# Replacements in a nanobody against a PTS EIIA type-2 domain-containing protein

The target is a PTS EIIA type-2 domain-containing protein from Silvanigrellaceae.

Target sequence: MTIQIIRNLIKNQSASLFLESDSKENILKEIAEKISVSKKNHDKVEIFTGLKERETKASTGVEFGIAIPHTFISKINETELFLFLSKKGVEFDSFDHEPTKLFFVILSPKYPKTPKISKLNIMANICRSMRIETLRKRILSANNLEEILLYLENS

Starting nanobody, numbered sequentially along the chain: QVQLVESGGGMVQPGGSLRLSCAASGFTFIDFAMSWVRRAPGKGPEWVSTILQLTGRKSYADSVKGRFTISRDNAKNTLYLQMNSLKPEDTALYYCATGFGMSVEGLDHWGQGTQVTVSS

All structures and binding effects here are computed, so they are presumably reasonable estimates, but none is a measurement.

1. Problem: Evaluate how I30→R in CDR1 affects the starting binder. Solution: It is predicted to outperform the start by far and becomes the working design. R30 keeps the backbone hydrogen bond to target R131, despite bringing two positive charges together. Binder Q53 gains a backbone bond to R131 and binder F32 meets target M123, while binder R57 loses its bond to the target F95 backbone. The benefit may therefore be indirect.

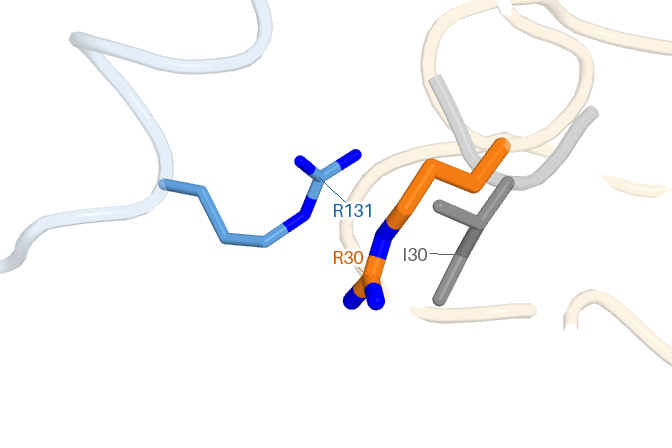
I30→R beside target R131, with the old side chain gray, the new one orange and the target blue. These views use one predicted model apiece and draw its polar contacts as dashes; the discussion ignores those that don't recur across predictions.

2. Problem: Only variants that improve predicted binding are kept. Does M102→K in CDR3 qualify? Solution: It doesn't; predicted binding falls sharply. Methionine rests against target F95, whereas the lysine variant cannot be placed reliably. This version of the binder may depend on that hydrophobic contact.

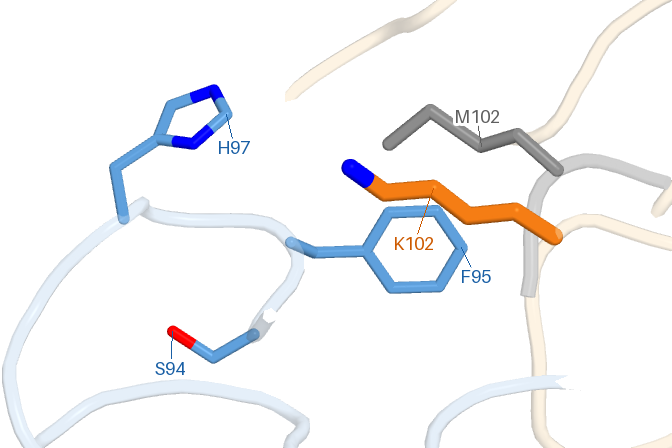
M102→K with target S94, F95 and H97.

3. Problem: Does S103→V in CDR3 sacrifice binding strength? Solution: No, predicted strength is preserved. Serine only grazes target K57 and A58. Valine settles against A58 without apparent benefit, so serine stays.

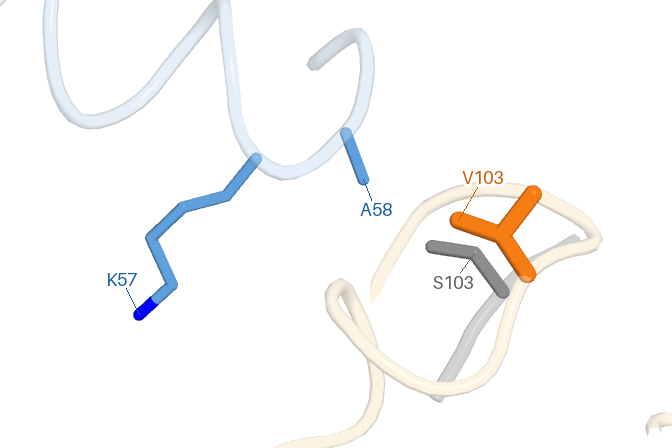
S103→V with target K57 and A58.

4. Problem: Does the CDR3 variant G101→L bind more tightly or more loosely than the working design? Solution: Far more loosely, according to the prediction. Glycine lies lightly against target A58, S59 and F95, while leucine brushes target R54 and L120 instead. The change of neighbors suggests that the added bulk shifts the binding pose.

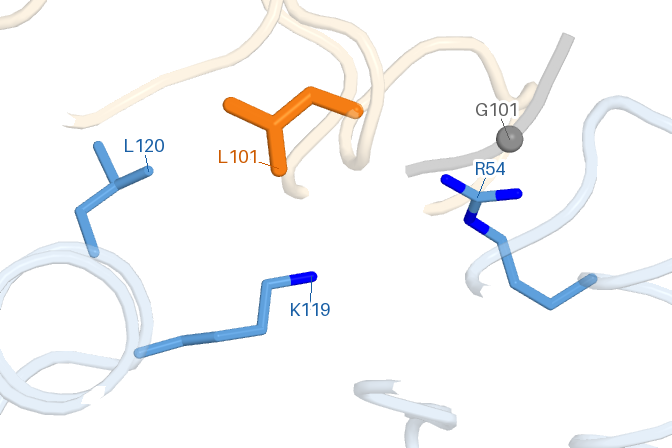
G101→L with target R54, K119 and L120, the earlier binder overlaid on the variant's pose.

5. Problem: Is the CDR3 variant F100→Y predicted to be the better binder? Solution: No, it is predicted to be far worse. Phenylalanine nestles among target T60, V62, I68, H70 and M123, but tyrosine yields no dependable complex. This largely hydrophobic pocket may lack room for a hydroxyl at the ring's tip.

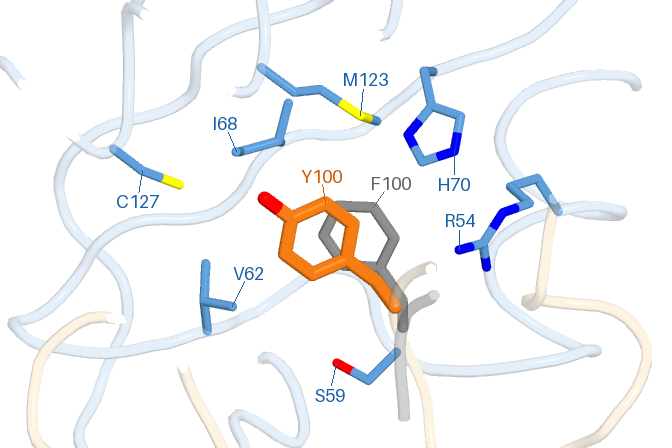
F100→Y with target residues including V62, I68, H70 and M123.

6. Problem: Evaluate A33→P in CDR1. Solution: It is predicted to underperform the working design by a wide margin. Alanine makes only glancing contact with target F95, and with proline the binder's placement is uncertain. Proline restricts the backbone and removes an amide hydrogen, so it may distort the loop.

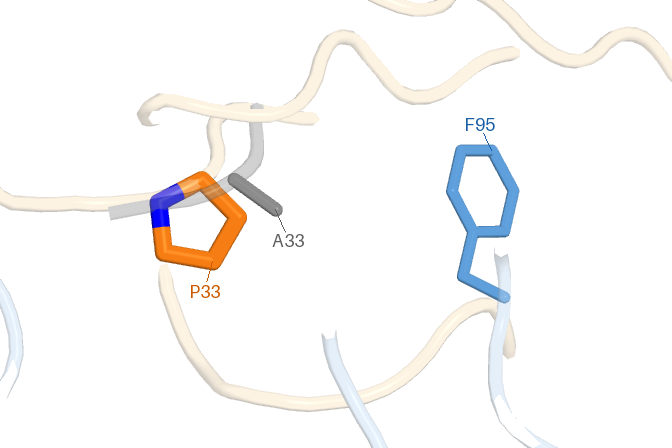
A33→P with target F95.

7. Problem: Does F32→V in CDR1 qualify as an improvement? Solution: It doesn't; predicted binding goes down. The ring spans target L120, M123 and A124, while valine reaches only L120, probably covering too little of this hydrophobic helix face. Binder F100 also loses target H70, and a new salt bridge from binder D108 to target K119 does not compensate.

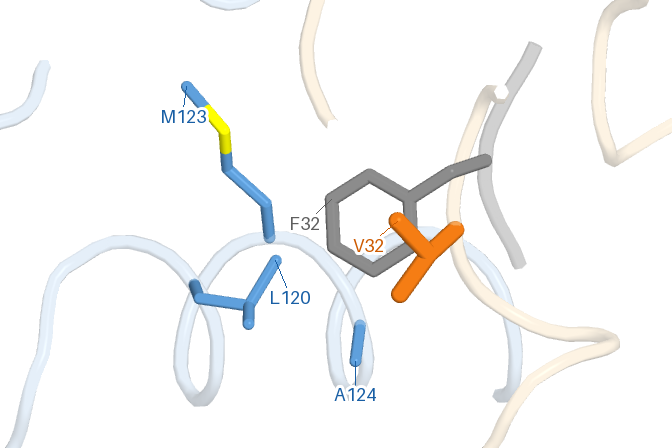
F32→V with target L120, M123 and A124.

8. Problem: Does R57→S in CDR2 sacrifice binding strength? Solution: Yes, much predicted strength is lost. Arginine skims target F95 and D96, and serine skims target E63 and F95. Such faint contacts do not explain the drop, though losing a positive charge near acidic residues may contribute.

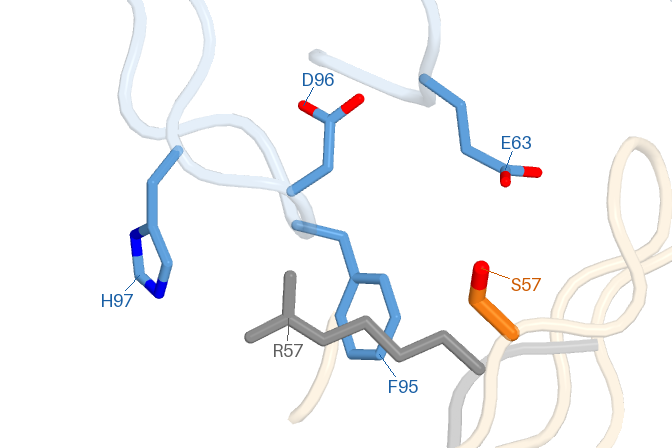
R57→S with target E63, F95, D96 and H97.

9. Problem: Does D31→I in CDR1 tighten or loosen binding? Solution: It is expected to loosen it greatly. Aspartate touches target A124 and forms salt bridges with target R128 and R131. Isoleucine cannot pair with these charges, which probably explains why no convincing pose emerges.

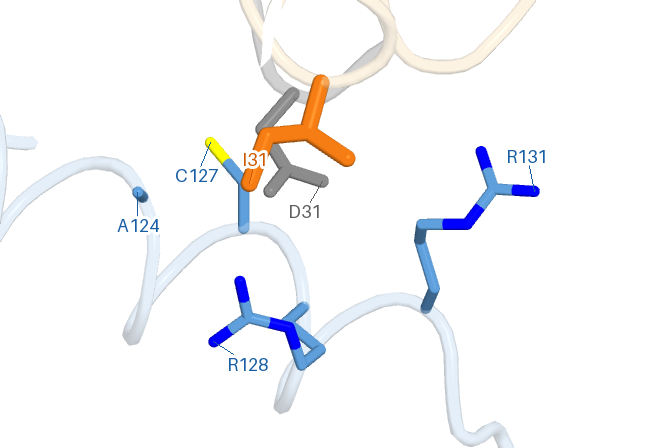
D31→I with target A124, C127, R128 and R131.

10. Problem: Is the CDR2 variant T55→V predicted to bind better? Solution: No, the prediction is far worse. Threonine lies against target E63 and F64, hydrogen bonding to E63 through both backbone and side chain. Valine has a similar shape yet gives no reliable complex, which points to the missing hydroxyl.

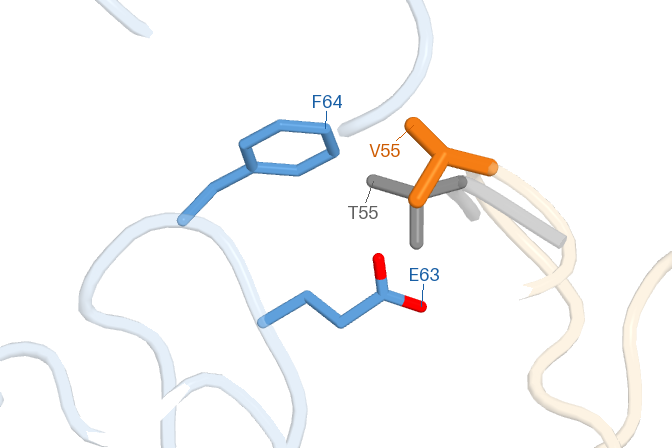
T55→V with target E63 and F64.

11. Problem: Evaluate L52→S in CDR2. Solution: It is predicted to outperform the working design and is carried forward. Serine keeps leucine's contacts with target E63 and F95 and adds a hydrogen bond to E63, whose carboxylate plausibly prefers a hydroxyl neighbor. Binder T50 now meets F95, and binder L54 gains contact with target V62 as binder F100 loses it.

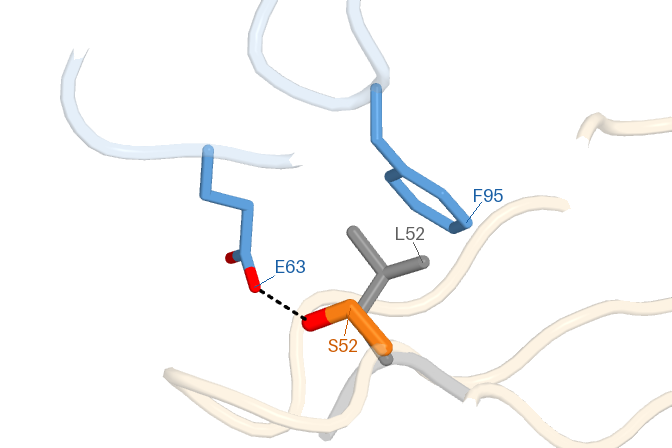
L52→S with target E63 and F95.

12. Problem: Does S52→K earn a place in the working design? Solution: It doesn't; predicted binding drops steeply. Serine's bond to target E63 and contact with target F95 give way to an uncertain pose. Lysine could in principle pair with glutamate, but its long, charged side chain may not fit here.

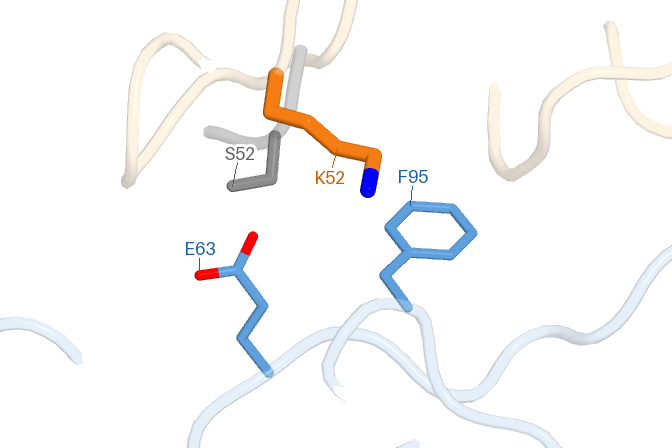
S52→K with target E63 and F95.

13. Problem: Does F100→L sacrifice binding strength? Solution: Yes, predicted strength declines. Leucine retains target T60 and M123 and adds a backbone hydrogen bond to target R54, but loses I68 and H70, suggesting an underfilled pocket. Binder S103 gains a bond to the target K57 backbone, while binder D31 and S52 lose packing against target C127 and E63, respectively.

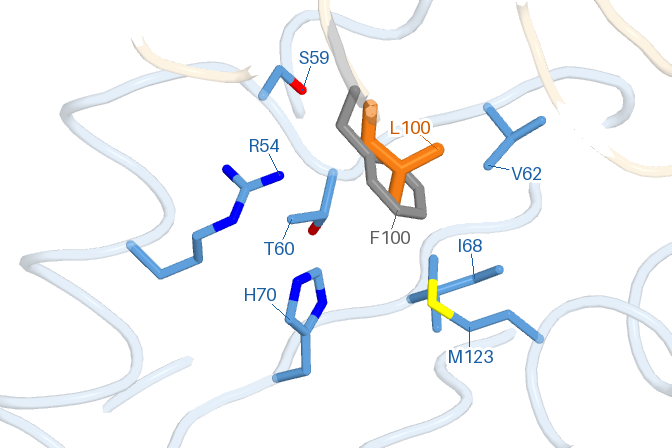
F100→L with target residues including R54, T60, I68, H70 and M123.

14. Problem: Does the G101→Y variant hold the target more tightly or more loosely? Solution: More loosely, as modelled. Glycine only brushes target A58 and S59, whereas tyrosine presses against target V62 and F95, and binder S103 bonds to the target K57 backbone. However, target E63 loses its packing with binder S52 and its backbone bond with binder L54, and binder D31 loses target C127. Bulk here seems to disturb contacts elsewhere.

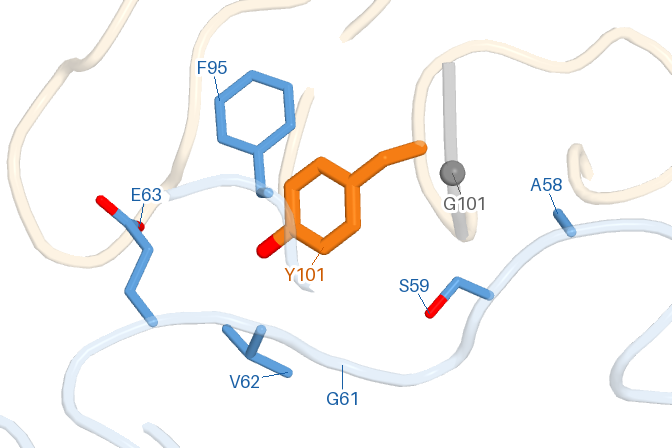
G101→Y with target residues including A58, S59, V62, E63 and F95.

15. Problem: Is the CDR1 variant T28→A predicted to be the better binder? Solution: Yes, it is predicted better and joins the working design. Both side chains scarcely reach target A124 and R128, and binder S52 loses its packing against target E63 while keeping the hydrogen bond. The contacts do not explain the gain.

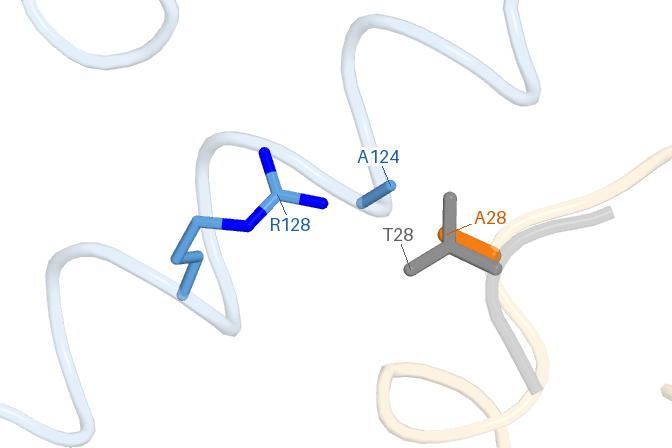
T28→A with target A124 and R128.

16. Problem: Evaluate M102→K again, now that the binder carries S52 and A28. Solution: It is predicted to match the working design, so methionine stays. Either residue lies against target F95, lysine presumably through its hydrocarbon stem. The contrast with variant 2 suggests that tolerance here depends on the rest of the binder.

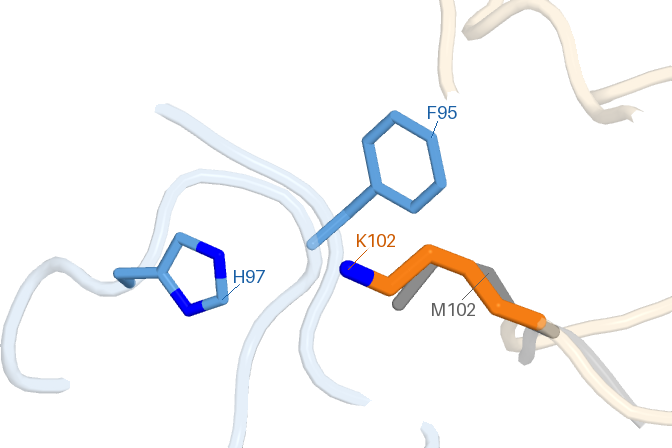
M102→K with target F95 and H97.

17. Problem: Does T55→D qualify as an improvement? Solution: It doesn't; predicted binding falls a long way. Aspartate keeps the backbone bond to target E63 and contact with target F64, but loses the side-chain bond and packing with E63. Replacing a hydrogen bond donor with a negative charge probably repels this glutamate.

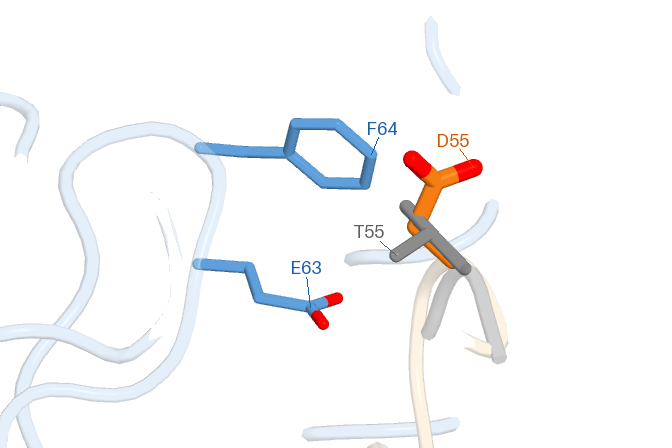
T55→D with target E63 and F64.

18. Problem: Does F100→E sacrifice binding strength? Solution: Yes, computed binding weakens. Glutamate forms a salt bridge with target R54, hydrogen bonds to target H70 and still touches target M123. It gives up target T60 and I68, and binder L54 loses target R131. The polar gains apparently cannot replace the ring's packing.

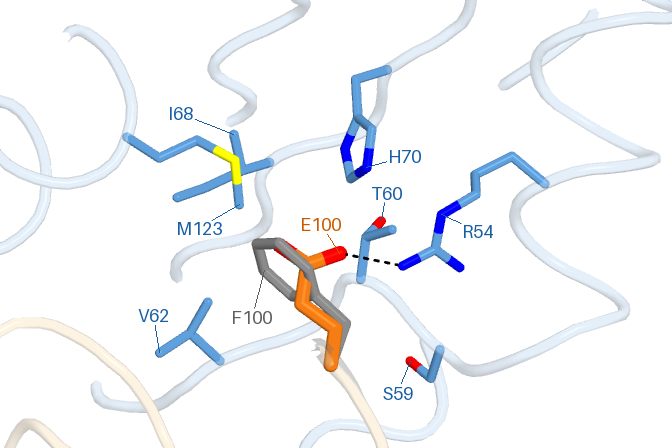
F100→E with target residues including R54, T60, I68, H70 and M123.

The best design overall carries T28→A, I30→R and L52→S, and is predicted to bind far better than the start, with a confidently modelled interface.

Final sequence: QVQLVESGGGMVQPGGSLRLSCAASGFAFRDFAMSWVRRAPGKGPEWVSTISQLTGRKSYADSVKGRFTISRDNAKNTLYLQMNSLKPEDTALYYCATGFGMSVEGLDHWGQGTQVTVSS

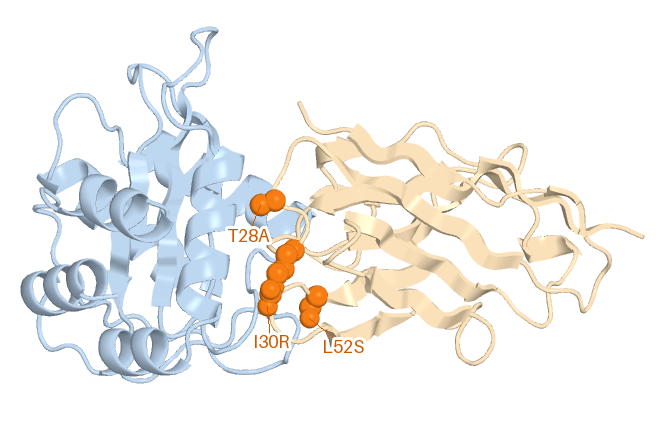
The final complex, with the target pale blue, the binder pale orange and side chains that differ from the start as orange spheres.

Along the target helix bearing L120 to R131, the predictions favor an acidic binder D31 to pair with the two arginines and a large hydrophobic F32 to cover the nonpolar face. They also favor binder R30 and A28, although direct contacts do not clearly account for either preference.

At target E63, they favor small hydroxyl side chains, binder S52 and T55, with binder L54 bridging that loop and target C127 and R131. Binder T50, S52, R57, S59 and M102 surround target F95. The pocket formed by target T60, I68, H70 and M123 is best served by phenylalanine at binder position 100, ahead of tyrosine, leucine or glutamate.

On the binder, the predictions argue against bulk at 101, proline at 33, lysine at 52, valine or aspartate at 55, and giving up D31, F32 or R57. Position 103 tolerates valine, while lysine at 102 is tolerated only in the design carrying both S52 and A28.